A phenylalanine on one helix of the target, a NIPSNAP protein from Bacteroidota, offers an aromatic ring among nearby leucines, serines and charged side chains. The binder facing it is an antibody Fv. All effects described here come from structures predicted and assessed at the interface by computer, and none is measured.

Target sequence: MKNIKKGIIEIRTYHLKENSGKLFHKIINEKSIPMHKRWNICVLAYGNSITDQDSYFLVRHYQNIEEKKISQDSFYGSDEWKLGPRESIISFIENSIDIVIPFNKEIKTILINLNIK

Starting binder: VH: DVQLQESGPSLVKPSQTLSLTCSVTGDSMRSDFSSWIRKFPGNRLEYMGFVLKDGRTFYNPSLKSRISITRDTSKNQYYLDLNSVTTEDTATYYCANDIDRYWGQGTLVTVSA VL: DIVLTQSPATLSVTPGNSVSLSCRASQSVSFDLHWYQQKSHESPRLLIKYLILLLSGIPSRFSGSGSGTDFTLSINSVETEDFGMYFCQQVETLHRTFGGGTKLEIK

Structure prediction before any mutation:
Amino acid sequence: MKNIKKGIIEIRTYHLKENSGKLFHKIINEKSIPMHKRWNICVLAYGNSITDQDSYFLVRHYQNIEEKKISQDSFYGSDEWKLGPRESIISFIENSIDIVIPFNKEIKTILINLNIK
Amino acid sequence: DVQLQESGPSLVKPSQTLSLTCSVTGDSMRSDFSSWIRKFPGNRLEYMGFVLKDGRTFYNPSLKSRISITRDTSKNQYYLDLNSVTTEDTATYYCANDIDRYWGQGTLVTVSA
Amino acid sequence: DIVLTQSPATLSVTPGNSVSLSCRASQSVSFDLHWYQQKSHESPRLLIKYLILLLSGIPSRFSGSGSGTDFTLSINSVETEDFGMYFCQQVETLHRTFGGGTKLEIK
């Protein structure tokens, strides 16, 4: 019998400095996504807004709010983050907003399909 | 609004330890890196290393056996110690903060007998 | 070590003309390249970080371009206060290295 997976989906959006969206995407692809994989953090989708290249989204899956806090405190508090991608990423961000919603298998499937070239 | 100032001797004898202090005033909102850079005669810049707020360090591999960078948070200072200096260590030494955005004015250190 | 080669070593220009300064890396540094200006008797001044980010207070006549191994600092309509040394710096690795510099001088 299938187990229904539970959890939360964090939708993080960034407002970026003017005309930096294309370069920021390269930064996320080259530095942030590989680090998320090494840290076993589930990234469902990421990219620029189709209507504004300087707006960016990052969608992650966590088991619950407590795991999200622990995972992010460890990830963003790590030497790997501080000595690696941190400065190049935060240099382009003007502000960010997070929205956390309940996990939904259909949303996960749609978001994963957006990542396929 | 962040100011850095190097202090220490301007003349050091060969084989001694070169010790410099960087005094920081003002708030650095992004200062996770406190670094030392030097400029040799002939305009060559060399990154020496840095110390993080938590005390962890990175050193230029060519200097790793002789360099120590430390900090004292209670005094808003951080320090360079370079052991066993030679005349090739004659340079202008800079401290820098906020990923090398804010620099001190530099101090010339001459290594001579 | 990642070696950054700047060319030309010296560039003479009449104020009002535009110039381009070259920085070439021995291996890809992606977009992790900064530009500094240093005038006589002054500390280095960060002009541009991460290829394109012009720091606050730096005139808009300065711009950076390039990718990977080939990078350019452009100065439109050089002014007399622009003369001095220009250095590139890669920050892709923790062992951050500088180029040898280009001296911009009045023709």

H: and L: mark the binder's heavy and light chains, and residues without a prefix belong to the target. Numbering is sequential along each chain, not an antibody scheme. Each mutant is compared with the parent sequence, the best design up to that point.

If the binder takes on L:tyrosine 50 to arginine, its engagement with the target is predicted to be severely impaired. In CDR-L2, the tyrosine lies against Glu87, Ser88, Ser91 and Phe92 and hydrogen-bonds to the Ser88 backbone. The mutant has no reliable pose, which suggests that a flexible, charged chain cannot replace this broad ring.

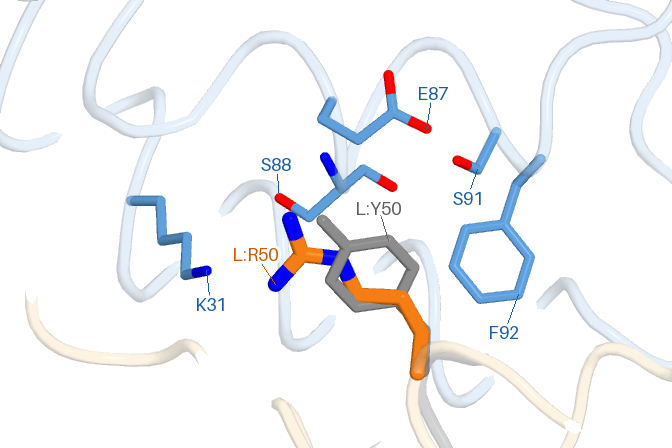
L:tyrosine 50 (gray) to arginine (orange), with the mutant laid onto the parent's pose near target Glu87, Ser88, Ser91 and Phe92 (blue). Only one of the repeated predictions is pictured each time, with dashes for its possible hydrogen bonds; the text follows the consensus of the predictions, so the two can differ.

The predicted effect of L:leucine 53 to phenylalanine is much weaker binding. This CDR-L2 leucine rests on Lys17, Ser91 and Phe92, and the mutant cannot be placed with confidence. Both side chains are hydrophobic, so shape probably matters here.

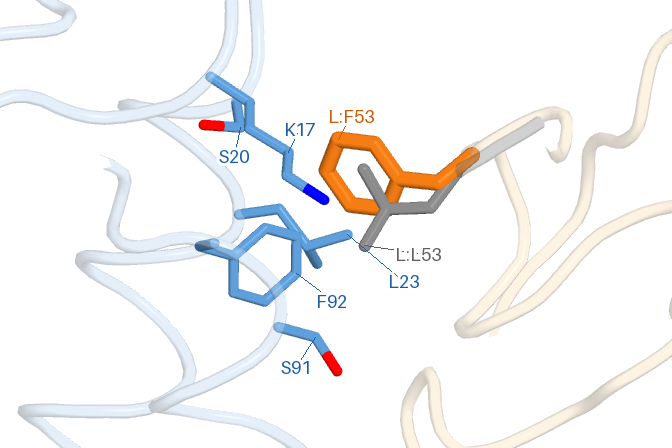
L:leucine 53 to phenylalanine, near Lys17, Ser91 and Phe92.

In the model, L:isoleucine 52 to tryptophan renders the binder far less sticky toward the target. The isoleucine, also in CDR-L2, touches Leu23 and Phe92. No dependable complex emerges with tryptophan, whose double ring may be too bulky for this spot.

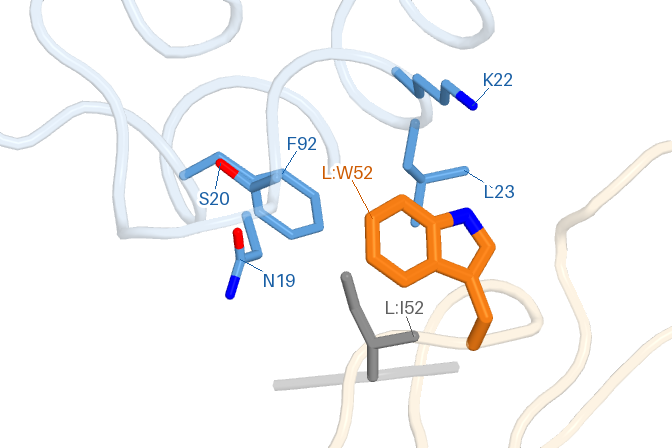
L:isoleucine 52 to tryptophan, near Leu23 and Phe92.

If L:isoleucine 52 to threonine goes ahead, the parent sequence is expected to remain the better binder. Again the pose is uncertain. Threonine keeps the branching but is smaller and polar, so the two substitutions together suggest that Leu23 and Phe92 suit a medium-sized hydrocarbon.

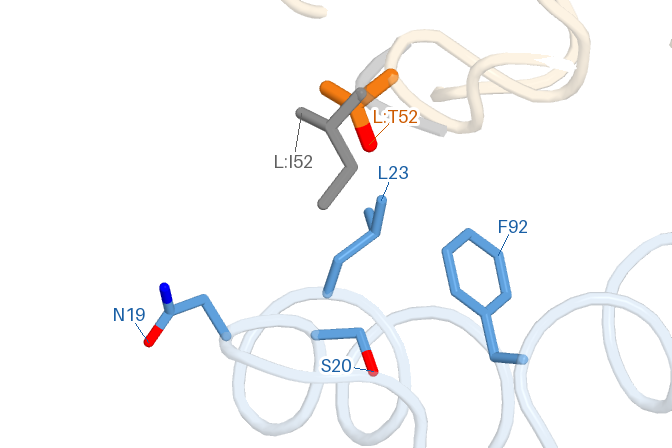
L:isoleucine 52 to threonine, near Leu23 and Phe92.

Applied to this binder, H:arginine 56 to threonine yields a tighter predicted complex. The CDR-H2 arginine lies against Asp79 and forms a salt bridge with it, whereas threonine only grazes Asp79 and Leu83. The hydrogen bond from L:Tyr50 to Ser88 also disappears, so the contacts do not explain the gain. This mutant becomes the parent sequence.

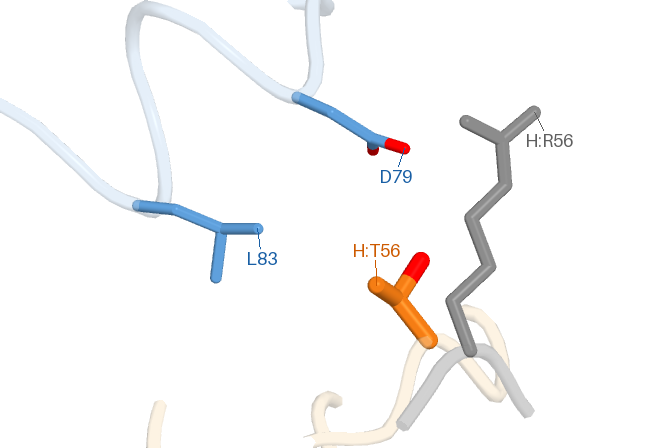
H:arginine 56 to threonine, near Asp79 and Leu83.

With H:aspartate 32 to glutamate, engagement is expected to be preserved. In the current parent, this CDR-H1 aspartate just brushes Arg86. The longer glutamate reaches Lys82, lying along it and forming a salt bridge, while H:Thr56 gains a hydrogen bond to Asp79. Such polar pairings may bring little because they compete with water. The edit is not kept.

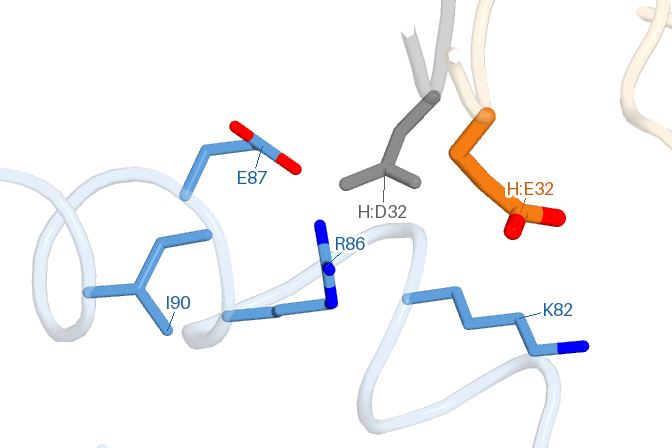
H:aspartate 32 to glutamate, near Lys82 and Arg86.

The computed effect of H:phenylalanine 33 to tyrosine is that binding gets neither stronger nor weaker. The CDR-H1 phenylalanine only skims Lys82 and Glu87. Tyrosine settles against Glu87 and hydrogen-bonds to the Lys82 backbone, and L:Tyr50 recovers its bond to Ser88. These additions bring no clear benefit, and phenylalanine stays.

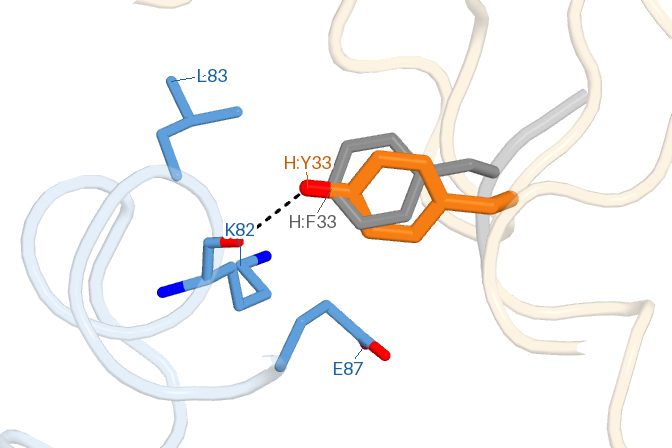
H:phenylalanine 33 to tyrosine, near Lys82, Leu83 and Glu87.

As modelled, L:tyrosine 50 to histidine makes the binder less sticky. The smaller ring still meets Glu87, Ser88 and Phe92 but loses Ser91, and a new salt bridge between L:Glu92 and Lys31 does not compensate. Histidine fares less badly than arginine, consistent with a position that favors a large aromatic face.

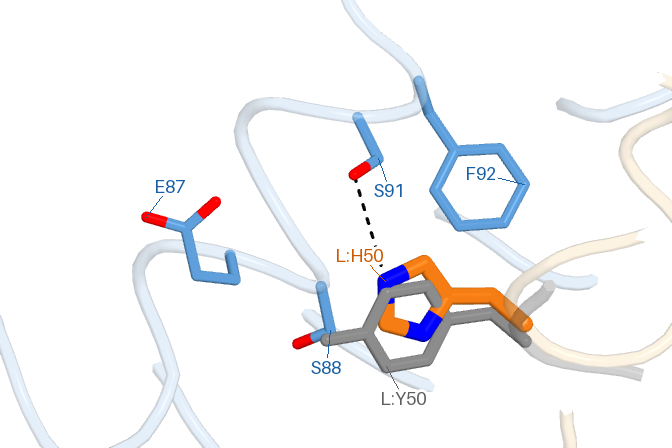
L:tyrosine 50 to histidine, near Glu87, Ser88, Ser91 and Phe92.

If L:leucine 53 to glutamine goes ahead, the parent sequence is predicted to be the better binder. Glutamine stays against Ser91 and Phe92 and hydrogen-bonds to Lys17 and to Ser91, including its backbone. However, the framework residue L:Lys49 loses its own bond to Ser91. The new polar contacts apparently do not repay that loss and the removal of leucine's nonpolar surface.

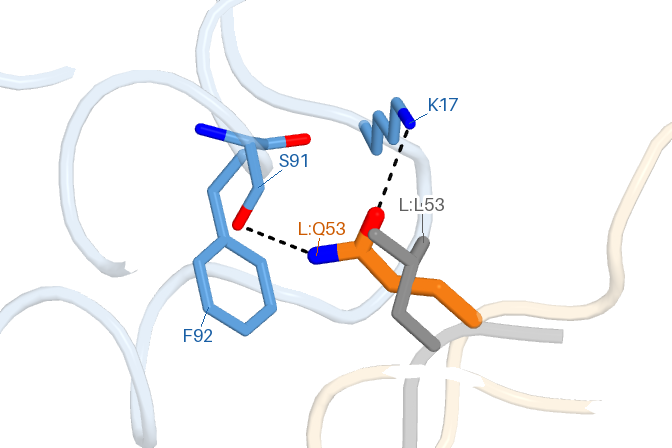
L:leucine 53 to glutamine, near Lys17, Ser91 and Phe92.

The edit H:phenylalanine 33 to arginine yields a binder computed to be about equivalent to the parent sequence. Like tyrosine, arginine replaces a glancing contact with a hydrogen bond to the Lys82 backbone, and the L:Tyr50 bond to Ser88 returns. Since such different side chains perform alike, this position seems permissive. The parent is unchanged.

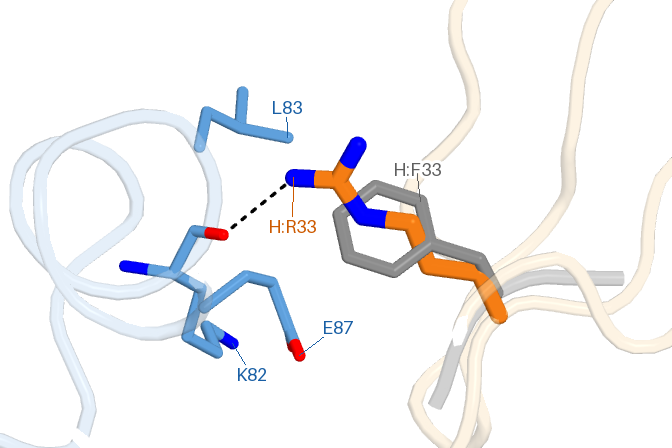
H:phenylalanine 33 to arginine, near Lys82, Leu83 and Glu87.

If the binder takes on L:aspartate 32 to phenylalanine, its engagement is predicted to be enhanced. The CDR-L1 aspartate forms a salt bridge with Lys31, whereas the ring lies against both Lys31 and Ser88. Its neighbor L:Phe31 trades contact with Lys31 for Phe92, L:Tyr50 regains its bond to Ser88, and L:Glu92 takes over the salt bridge. Lysine has a long hydrocarbon stem, so the gain plausibly comes from covering that stem while another residue pairs with the charge. The edit joins the parent sequence.

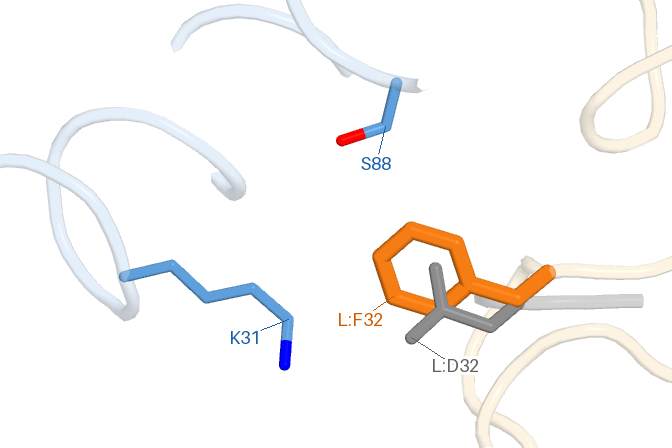
L:aspartate 32 to phenylalanine, near Lys31 and Ser88.

The expected effect of L:serine 30 to aspartate is little change in binding. This CDR-L1 serine makes only slight contact with Lys26. Aspartate forms a salt bridge with that lysine but also approaches the negative Glu30, so attraction and repulsion may cancel. Elsewhere, H:Phe33 comes to rest on Glu87. Serine is retained.

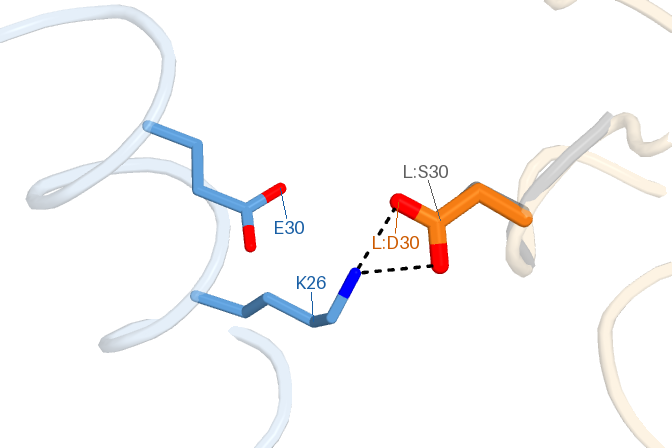
L:serine 30 to aspartate, near Lys26 and Glu30.

In the prediction, L:leucine 53 to glutamate renders the binder far less sticky. Although Lys17 offers an opposite charge, no trustworthy pose replaces the leucine's fit against Lys17, Ser91 and Phe92. Taken with phenylalanine and glutamine, this suggests a need for both nonpolar character and leucine's shape.

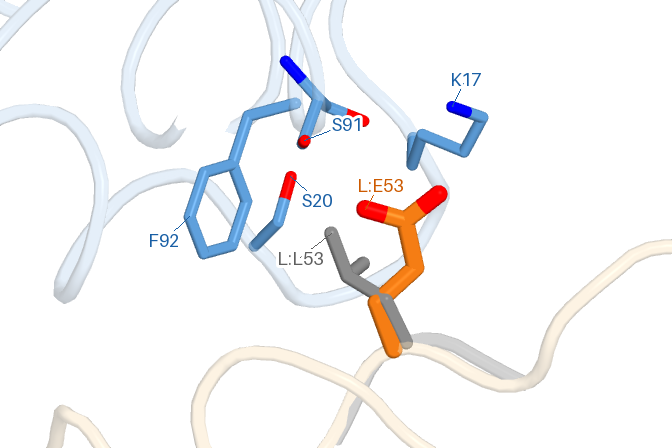
L:leucine 53 to glutamate, with the mutant laid onto the parent's pose near Lys17, Ser91 and Phe92.

If H:phenylalanine 50 to leucine goes ahead, the parent sequence is expected to be roughly matched. The CDR-H2 ring presses on Leu83, which the smaller leucine hardly reaches, while H:Phe33 gains contact with Glu87. Either the ring contributes modestly or the new contact offsets its loss. The edit is not carried forward.

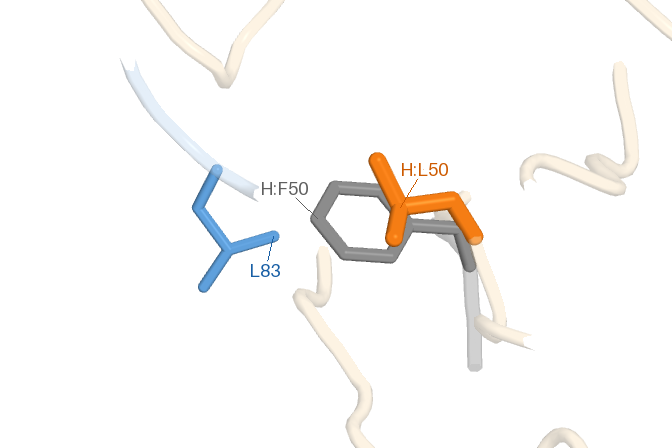
H:phenylalanine 50 to leucine, near Leu83.

Applied to this binder, H:aspartate 54 to serine yields a tighter modelled complex. The CDR-H2 aspartate sits close to Asp79, like charge against like, whereas serine hydrogen-bonds to it. In addition, H:Asp32 forms a salt bridge with Lys82, and H:Phe33 leans on the same lysine. Replacing repulsion with a hydrogen bond probably accounts for the gain, and the edit is kept.

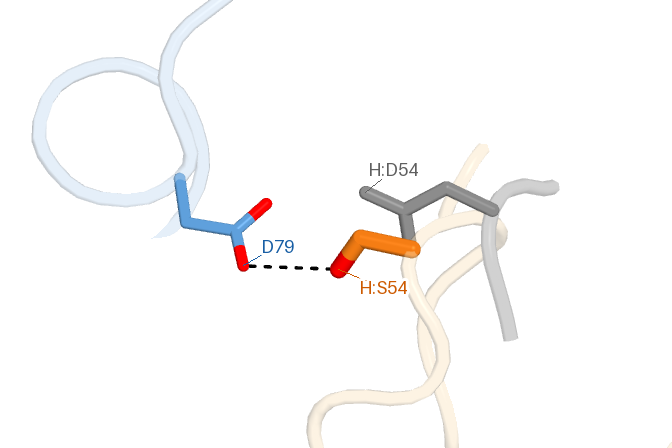
H:aspartate 54 to serine, near Asp79.

The best design overall combines H:arginine 56 to threonine, L:aspartate 32 to phenylalanine and H:aspartate 54 to serine. It is predicted to bind far better than the starting design, and its interface is modelled with confidence.

Final binder: VH: DVQLQESGPSLVKPSQTLSLTCSVTGDSMRSDFSSWIRKFPGNRLEYMGFVLKSGTTFYNPSLKSRISITRDTSKNQYYLDLNSVTTEDTATYYCANDIDRYWGQGTLVTVSA VL: DIVLTQSPATLSVTPGNSVSLSCRASQSVSFFLHWYQQKSHESPRLLIKYLILLLSGIPSRFSGSGSGTDFTLSINSVETEDFGMYFCQQVETLHRTFGGGTKLEIK

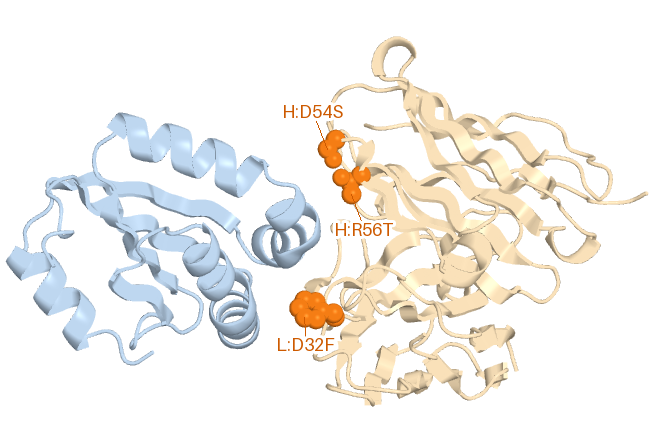
The whole final complex, with the target in pale blue, the binder in pale orange and the side chains that differ from the start as orange spheres.

The predictions favor a closely fitted, largely nonpolar cover over Phe92 and its surroundings: a large aromatic ring at L:Tyr50 and medium-sized aliphatic side chains at L:Ile52 and L:Leu53. L:Phe31 extends this cover over Leu23, Lys26 and Ile27, and Lys31 is better met by L:Phe32 than by aspartate. On the heavy chain, H:Phe33, H:Phe50 and H:Leu52 surround Leu83, with latitude at the first two. Asp79 suits small, neutral hydroxyl groups, and both H:Ser54 and H:Thr56 hydrogen-bond to it in the final model.

The predictions argue against an acid beside Asp79, against replacing L:Tyr50 with a charged chain or smaller ring, and against bulkier or more polar substitutes for L:Ile52 and L:Leu53. An added salt bridge or hydrogen bond alone is no assurance of stronger predicted binding on this surface.